The target was an antibiotic biosynthesis monooxygenase from Vibrionales. Its site was a largely helical surface, bordered by a strand and the C-terminal tail, and the binder was a nanobody.

Target sequence: MDNSIFVTAELKIKDGIDREQAIKEIEQFCLDMQSEDGCLQATASYDSEDLQRVILWERYQNEAAIQAHFVMPHTQAFIEHGFADLVQAFKTQCQSQSQSQSQSQSQSQSQSAHKEGTAA

Starting nanobody: QVQLQESGGGLVQPGGSLRLSCAASGFIFSDDEDSWVRQAPGEGREWVSTIKLSDGSTYYADSVEGRFTIARDNVKNTLYLLMDSLKSDDTAVYYCARIRFIPGRGFVLYWGQGTQVTVSS

Predicted structure:
Amino acid sequence: MDNSIFVTAELKIKDGIDREQAIKEIEQFCLDMQSEDGCLQATASYDSEDLQRVILWERYQNEAAIQAHFVMPHTQAFIEHGFADLVQAFKTQCQSQSQSQSQSQSQSQSQSAHKEGTAA
Amino acid sequence: QVQLQESGGGLVQPGGSLRLSCAASGFIFSDDEDSWVRQAPGEGREWVSTIKLSDGSTYYADSVEGRFTIARDNVKNTLYLLMDSLKSDDTAVYYCARIRFIPGRGFVLYWGQGTQVTVSS
């Protein structure tokens, strides 16, 4: 029930990139992510003060869904286009009672947040 | 800089087993992740399995969990997929991929050329 994983990523649209075009690419990427079987949420929000800052709000059923996301053609295409740099990212989950399905060990949390947040 | 080459595919009867190998060149980064991905004729790519090099954690698609095993030999820099209890639905070209984070660039994916697995009686 409470196995979903939240990924929150901060992107910076690169200097010199047309912002309107970057937004179109980011919005299409979010639509493509929403088509992934294990992706529960993929939404972009745009900072009203720093026009280069974008926050991606993602949610996945489980870690396997995040791994599948990395190898999707649309994910590869977004990375190759290179419209934005990944500034930081976090992998989090709701606090809940867990059994064997949810490993609460945090040894890899900082590494996972660092790596998982670059999925965008 | 990373080159990946799959091998071990072939024709096998339902219920049979195969072991795929993916020989990799170049350095291994501790944060690398190695994956198997397959593509059946006329279909899109389907993620199969991933192993994280940092801690050895493994993950499997629901369609293969319990039948396939991903493993690495770090001395040989070789990724394996042990496939048991094969079904006709497992027929596909199998690719290995390495996911690497490069500071300043983000994630980069390296792909092999694929090896054909055909499950048929």

All structures and binding outcomes here are computational estimates, with no measurement behind them. Residues are numbered sequentially along each chain, not by an antibody scheme.

Initially, the nanobody's framework residues Val37, Trp47 and Trp111 gathered around target Val71. CDR2 met target Glu63 and Gln67, while CDR3 covered target Phe70, Gln76 and Ile79. Each variant was built from and compared with the best design so far, called the template.

## Variant 1

D31N left the ranking about the same. In CDR1, Asp31 had rested against target Lys115, whereas the neutral asparagine only grazed Glu116. An acid here appeared dispensable, and the starting design remained the template.

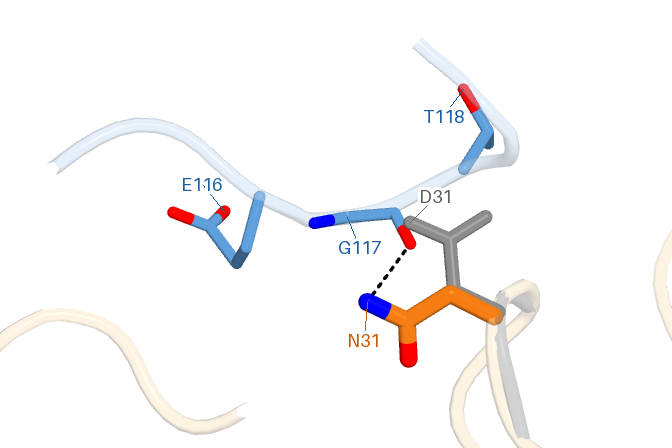
D31N is shown with the old side chain in gray, the new one in orange, and target Glu116, Gly117 and Thr118 in blue. The close-ups each come from a single predicted structure, whose polar contacts are dashed; the discussion ignores those that don't recur across predictions.

## Variant 2

T50N with L109V ranked far worse. Thr50 in CDR2 had contacted target Gln67, and Leu109 in CDR3 had contacted target Gln76. The variant could not be placed reliably on the target, so its contacts offered no explanation.

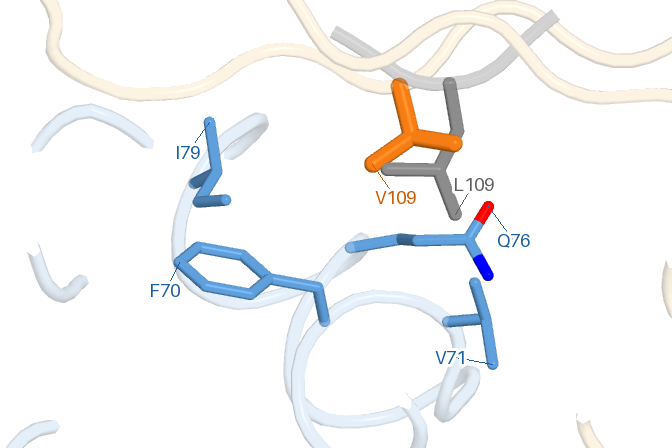
L109V is shown with target Phe70, Val71, Gln76 and Ile79.

## Variant 3

V108F with L109S scored above the template and replaced it. In CDR3, Val108 had lacked a steady partner, but the larger phenylalanine just reached target Ile79. Serine kept only a trace of the leucine's contact with target Gln76. Elsewhere, binder Arg45 gained a hydrogen bond to target Gln76, binder Phe101 settled against target Leu86, and binder Arg105 approached the similarly charged target Lys14. The gain may have reflected this wider adjustment.

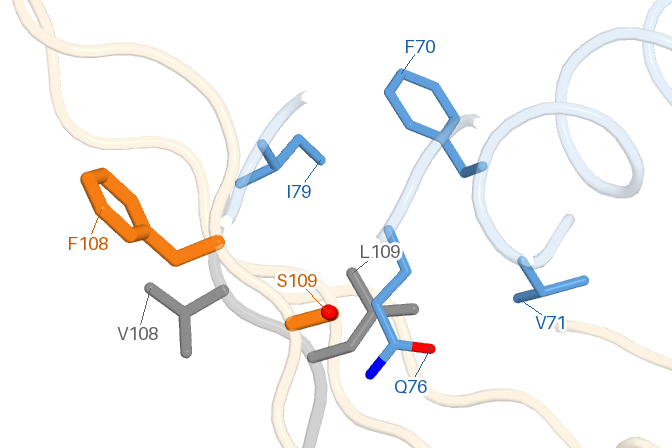
V108F and L109S appear beside target Phe70, Val71, Gln76 and Ile79.

## Variant 4

Predicted affinity was essentially unchanged by K52R with S109L, and neither was kept. In CDR2, arginine preserved the lysine's salt bridge to target Glu63 and its proximity to the positive Lys91. Leucine restored packing against target Gln76. Binder Arg105 lost a salt bridge to target Asp85 and a backbone hydrogen bond to Leu86, but also left Lys14, so gains and losses may have balanced.

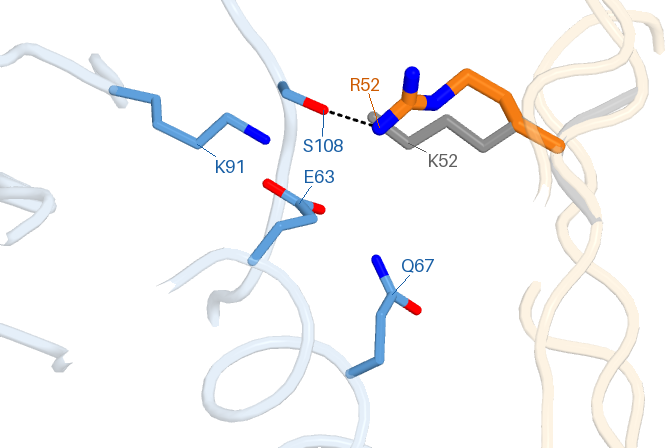
K52R is drawn with target Glu63, Gln67 and Lys91.

## Variant 5

S35R with S109N ranked worse. Ser35 in CDR1 had brushed target Val71, and arginine added only glancing contacts with Gln67 and Phe70. Binder Asn109, like the serine, made only light contact. Binder Thr50 gained a hydrogen bond to target Gln67 and binder Phe107 reached target Ile79, but binder Tyr59 left Gln67 and binder Arg105 lost its bonds to the strand. A long, charged side chain may have fitted poorly beside the hydrophobic patch.

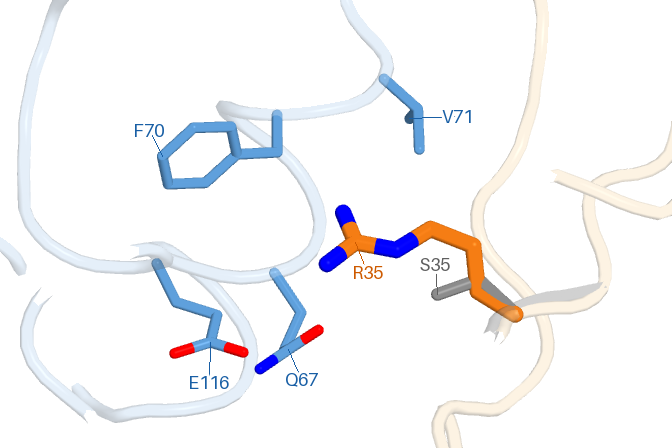
S35R is shown with target Gln67, Phe70, Val71 and Glu116.

## Variant 6

Predicted affinity was far lower for K52W with I99H, and no dependable complex emerged. Tryptophan removed the charge that had paired with target Glu63, while histidine put a polar ring where Ile99 of CDR3 had met target Phe70. Either could have been responsible.

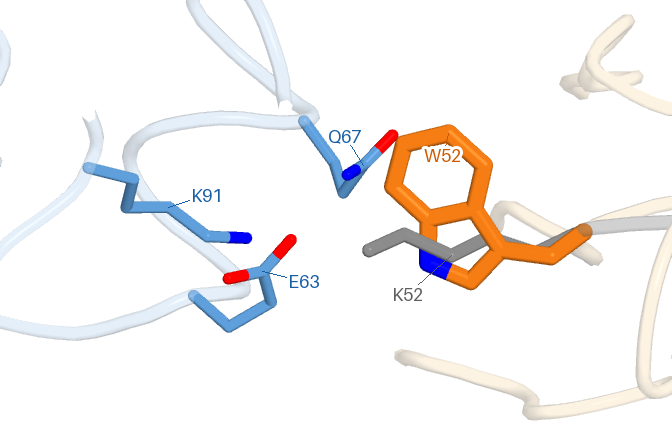
K52W is overlaid on the earlier pose with target Glu63, Gln67 and Lys91.

## Variant 7

G104W with S109T scored far below the template. In CDR3, Gly104 had skimmed target Asp85 and Leu86, and Ser109 had skimmed target Gln76. The new binding geometry was uncertain. Tryptophan may have crowded the strand or prevented a turn that needed glycine, although its effect was not isolated.

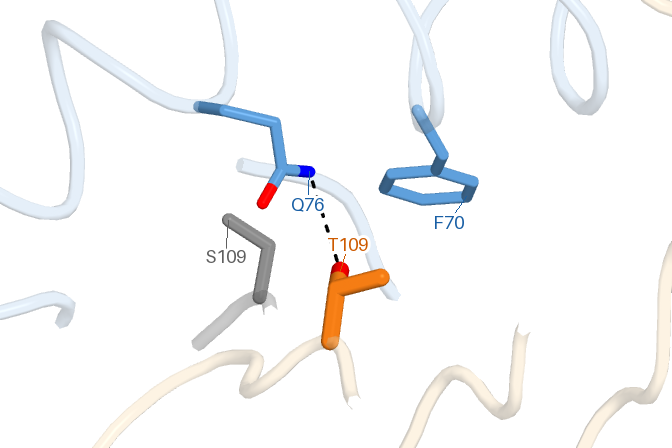
S109T appears beside target Phe70 and Gln76.

## Variant 8

The reversion F108V ranked worse. Valine lost the light contact with target Ile79. The hydrogen bond from binder Arg45 to target Gln76 also disappeared, and binder Arg105 left both target Asp85 and Lys14. This single replacement showed that Phe108 contributed alongside Ser109, perhaps through its reach or by supporting the shape of CDR3.

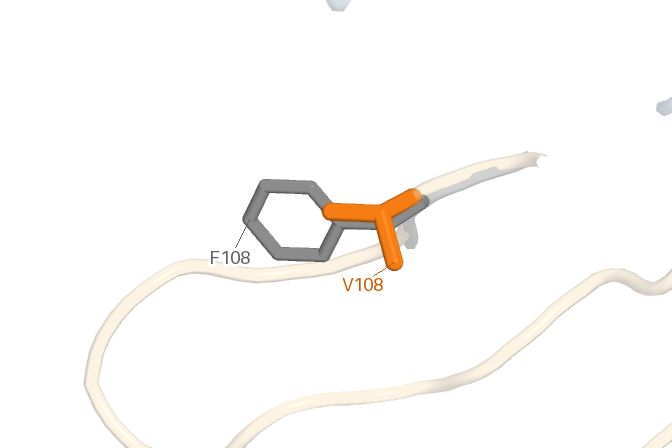
F108V is shown with no target residue near enough to draw.

## Variant 9

I99P with S109L ranked far worse, and the model gave no trustworthy placement. Binder Ile99 had packed against target Phe70, and binder Ser109 had lain at the edge of target Gln76. Because leucine had been tolerated in variant 4, the likelier cause was proline, which restricts the backbone and lacks an amide hydrogen.

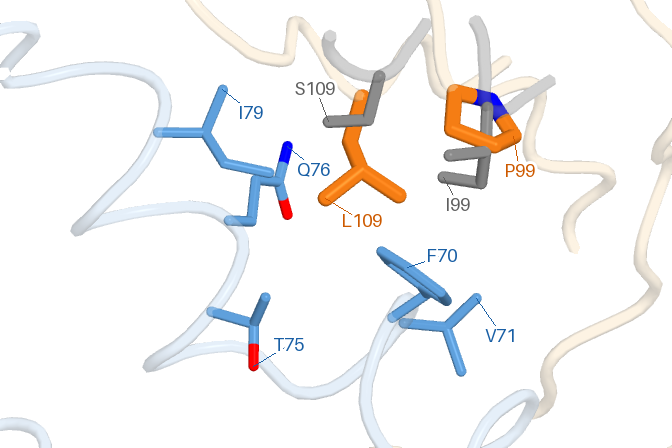
I99P and S109L are overlaid on the earlier pose with target Phe70, Val71 and Gln76.

## Variant 10

Y59K with G104S had much lower predicted affinity, with no reliable bound arrangement. In CDR2, Tyr59 had lain against target Glu63 and Gln67, and a flexible lysine may have substituted poorly for its flat ring. Serine could also have constrained CDR3 near target Asp85 and Leu86.

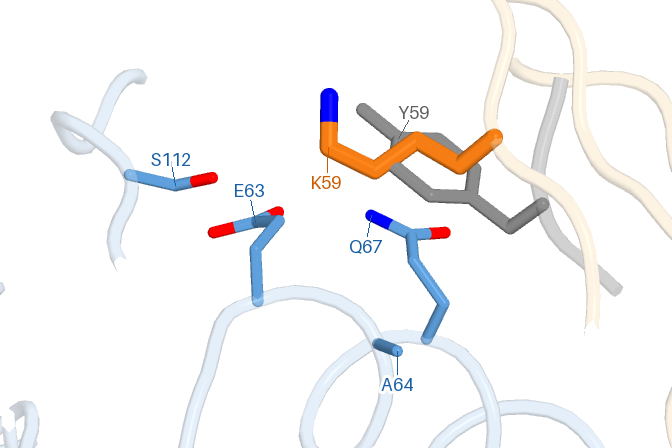
Y59K is drawn with target Glu63, Ala64 and Gln67.

## Variant 11

F107K with S109Q scored far below the template. Phe107 in CDR3 had packed against target Phe70 and Leu86, while Ser109 had only brushed target Gln76. The new contacts could not be established, but placing a charge against those hydrophobic side chains was a plausible cost.

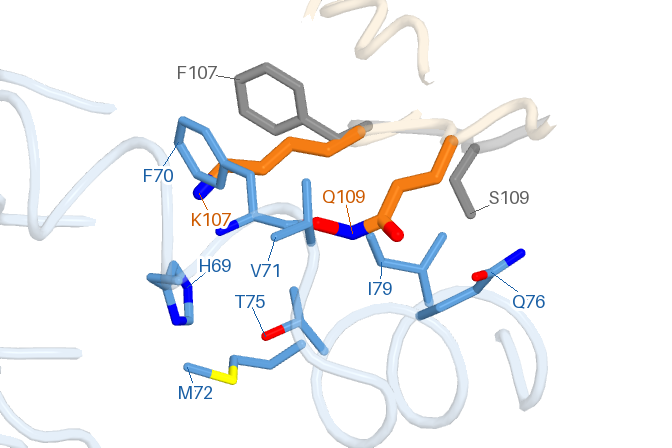
F107K and S109Q appear with target Phe70, Val71, Gln76 and Ile79.

## Variant 12

F108I ranked about level with the template, which kept Phe108. Isoleucine retained the slight contact with target Ile79 that valine had lacked, suggesting that hydrophobic reach mattered more than aromaticity. Binder Arg45 again lost its hydrogen bond to target Gln76, so that loss alone probably did not explain variant 8.

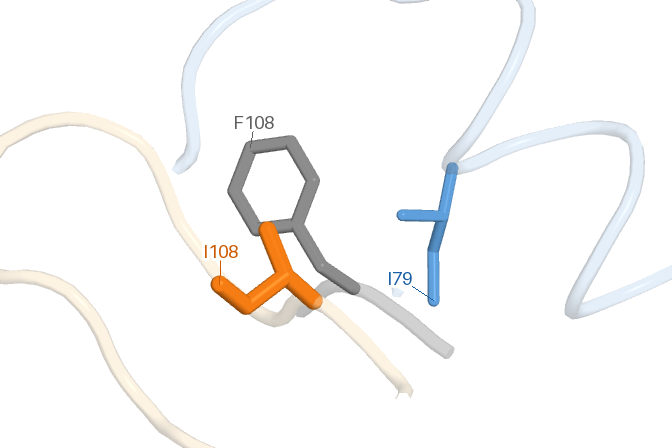
F108I is shown beside target Ile79.

## Variant 13

Predicted affinity was higher with E33Q, and this variant became the template. Glu33 in CDR1 had paired with target Lys115 in the starting design, but by this stage merely grazed Gln67 and Phe70. Glutamine formed a hydrogen bond to target Gln67. Its amide, which can both donate and accept hydrogen bonds, probably suited this uncharged spot better than a carboxylate without a partner.

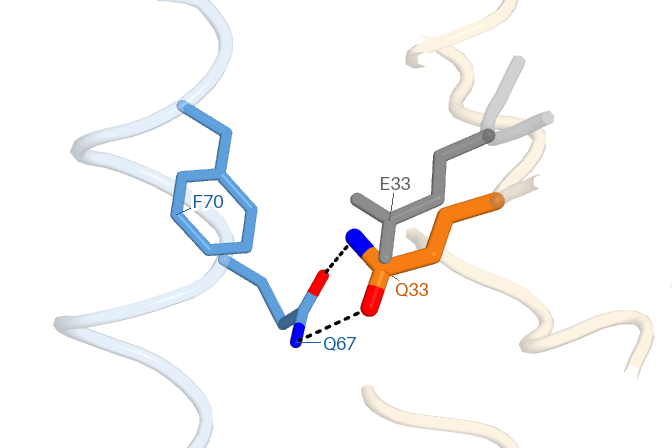
E33Q is drawn with target Gln67 and Phe70.

## Variant 14

K52D with G104D ranked far worse. Neither aspartate held a steady contact, and the salt bridge to target Glu63 was gone. Binder Arg105 also lost its backbone bond to target Leu86, and binder Phe108 left target Ile79. Repulsion was a reasonable inference, since the replaced residues had faced the target's acidic Glu63 and Asp85.

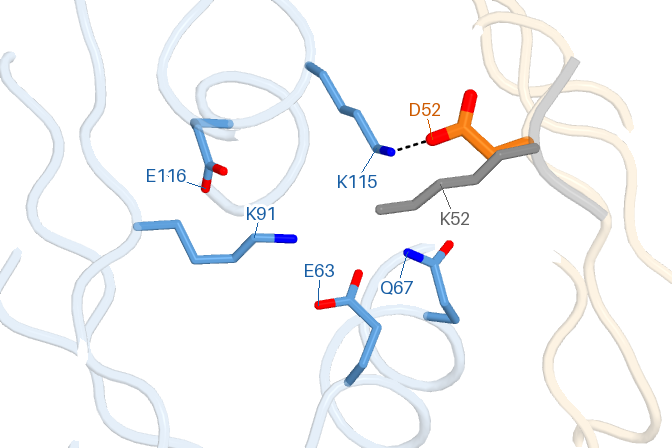
K52D appears with target Glu63, Gln67 and Lys91.

## Variant 15

Q33Y with F107L scored below the template. Tyrosine traded the hydrogen bond to target Gln67 for packing against Gln67 and Phe70. Leucine kept target Phe70 and reached Ile79, but gave up Leu86 and the tail from Gly117 to Ala119. Although binder Phe101 gained target Glu116, binder Lys52 and Arg105 lost their salt bridges, and Arg105 its backbone bond. The new packing apparently did not compensate.

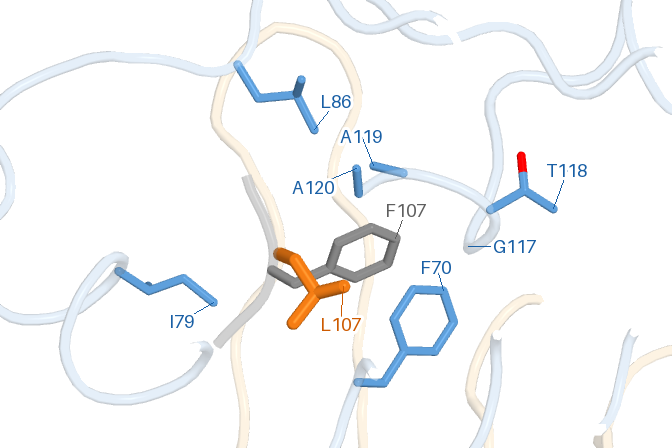
F107L is shown with target Phe70, Ile79, Leu86 and Gly117 to Ala120.

## Variant 16

Predicted affinity was lower for F107W with S109D. Tryptophan stayed on target Phe70 but exchanged Leu86 and Gly117 to Ala119 for Lys115. Aspartate grazed target Phe70 as well as the serine's former neighbour, Gln76. The bulkier ring or the charge near a hydrophobic surface could have accounted for the decline.

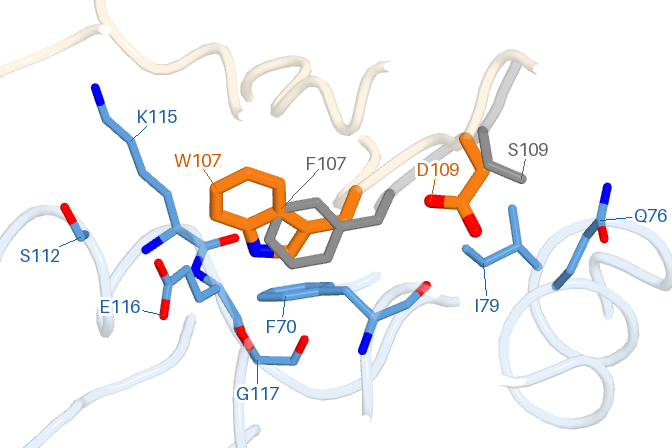
F107W and S109D are drawn with target Phe70, Gln76, Ile79 and Lys115.

## Variant 17

Y59R with F107S ranked far worse and yielded no credible placement. The pair removed the aromatic rings that had covered target Glu63 and Gln67 from CDR2, and target Phe70, Leu86 and the tail from CDR3. Lost packing was a likely cause, though the two effects could not be separated.

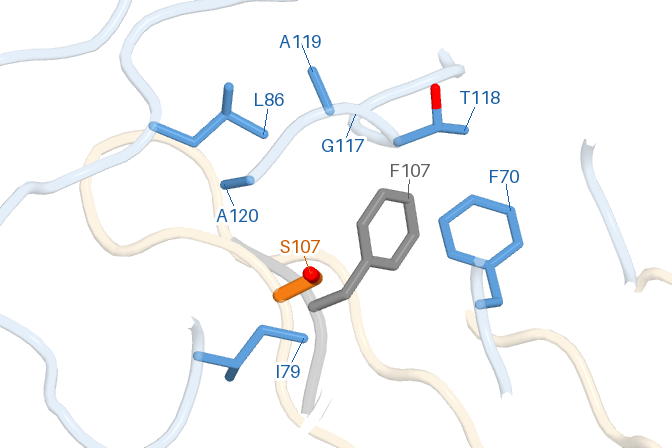
F107S appears with target Phe70, Ile79, Leu86 and Gly117 to Ala120.

## Variant 18

S54R with S109L scored above the template, and both were kept. Position 54 in CDR2 had no stable target contact before or after. The nanobody shifted, and leucine packed against target Val71, whereas serine had only brushed Gln76. Binder Phe101 gained target Phe70, and binder Phe107 moved from target Leu86 to Ile79. Better coverage of the hydrophobic patch may explain the gain, but leucine had brought no net improvement in variant 4, and neither replacement could be credited alone.

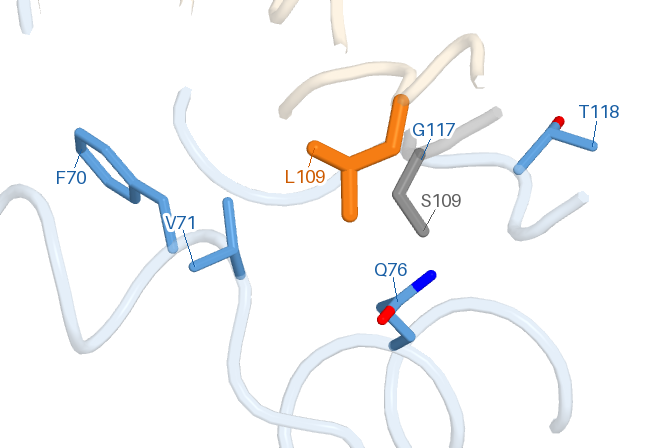
S109L is shown with target Phe70, Val71 and Gln76.

## What the predictions favored

Variant 18 was the best design overall and ranked far better than the start. It carried E33Q, S54R and V108F, with position 109 restored to leucine, and its interface was predicted with confidence.

Final nanobody: QVQLQESGGGLVQPGGSLRLSCAASGFIFSDDQDSWVRQAPGEGREWVSTIKLRDGSTYYADSVEGRFTIARDNVKNTLYLLMDSLKSDDTAVYYCARIRFIPGRGFFLYWGQGTQVTVSS

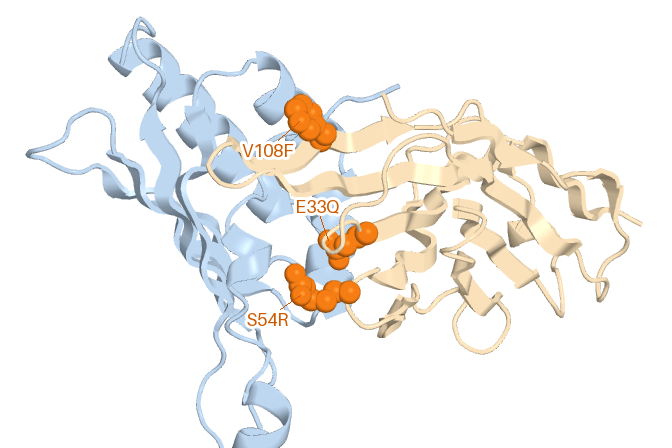
The final complex shows the target in pale blue and the binder in pale orange, with side chains that differ from the start as orange spheres.

The predictions favored a binder that covered target Phe70, Val71 and Ile79 with hydrophobic side chains. Binder Val37, Trp47, Leu109 and Trp111 surrounded Val71, while binder Ile99, Phe101 and Phe107 met Phe70. Position 108 did better with phenylalanine or isoleucine than with valine. Around this core, the preferred binder had a neutral amide at 33 for target Gln67, a positive side chain at 52 and tyrosine at 59 for target Glu63, and glycine at 104. Bonds from binder Arg45 to target Gln76, and from binder Arg105 to target Asp85 and Leu86, completed the interface, although each could be lost without a net penalty.

The predictions disfavored variants with acids facing target Glu63 and Asp85, arginine at binder position 35, or replacements of binder Thr50, Tyr59, Ile99, Gly104 or Phe107. All of these were tested in pairs, so they mark changes to approach cautiously rather than individually established penalties.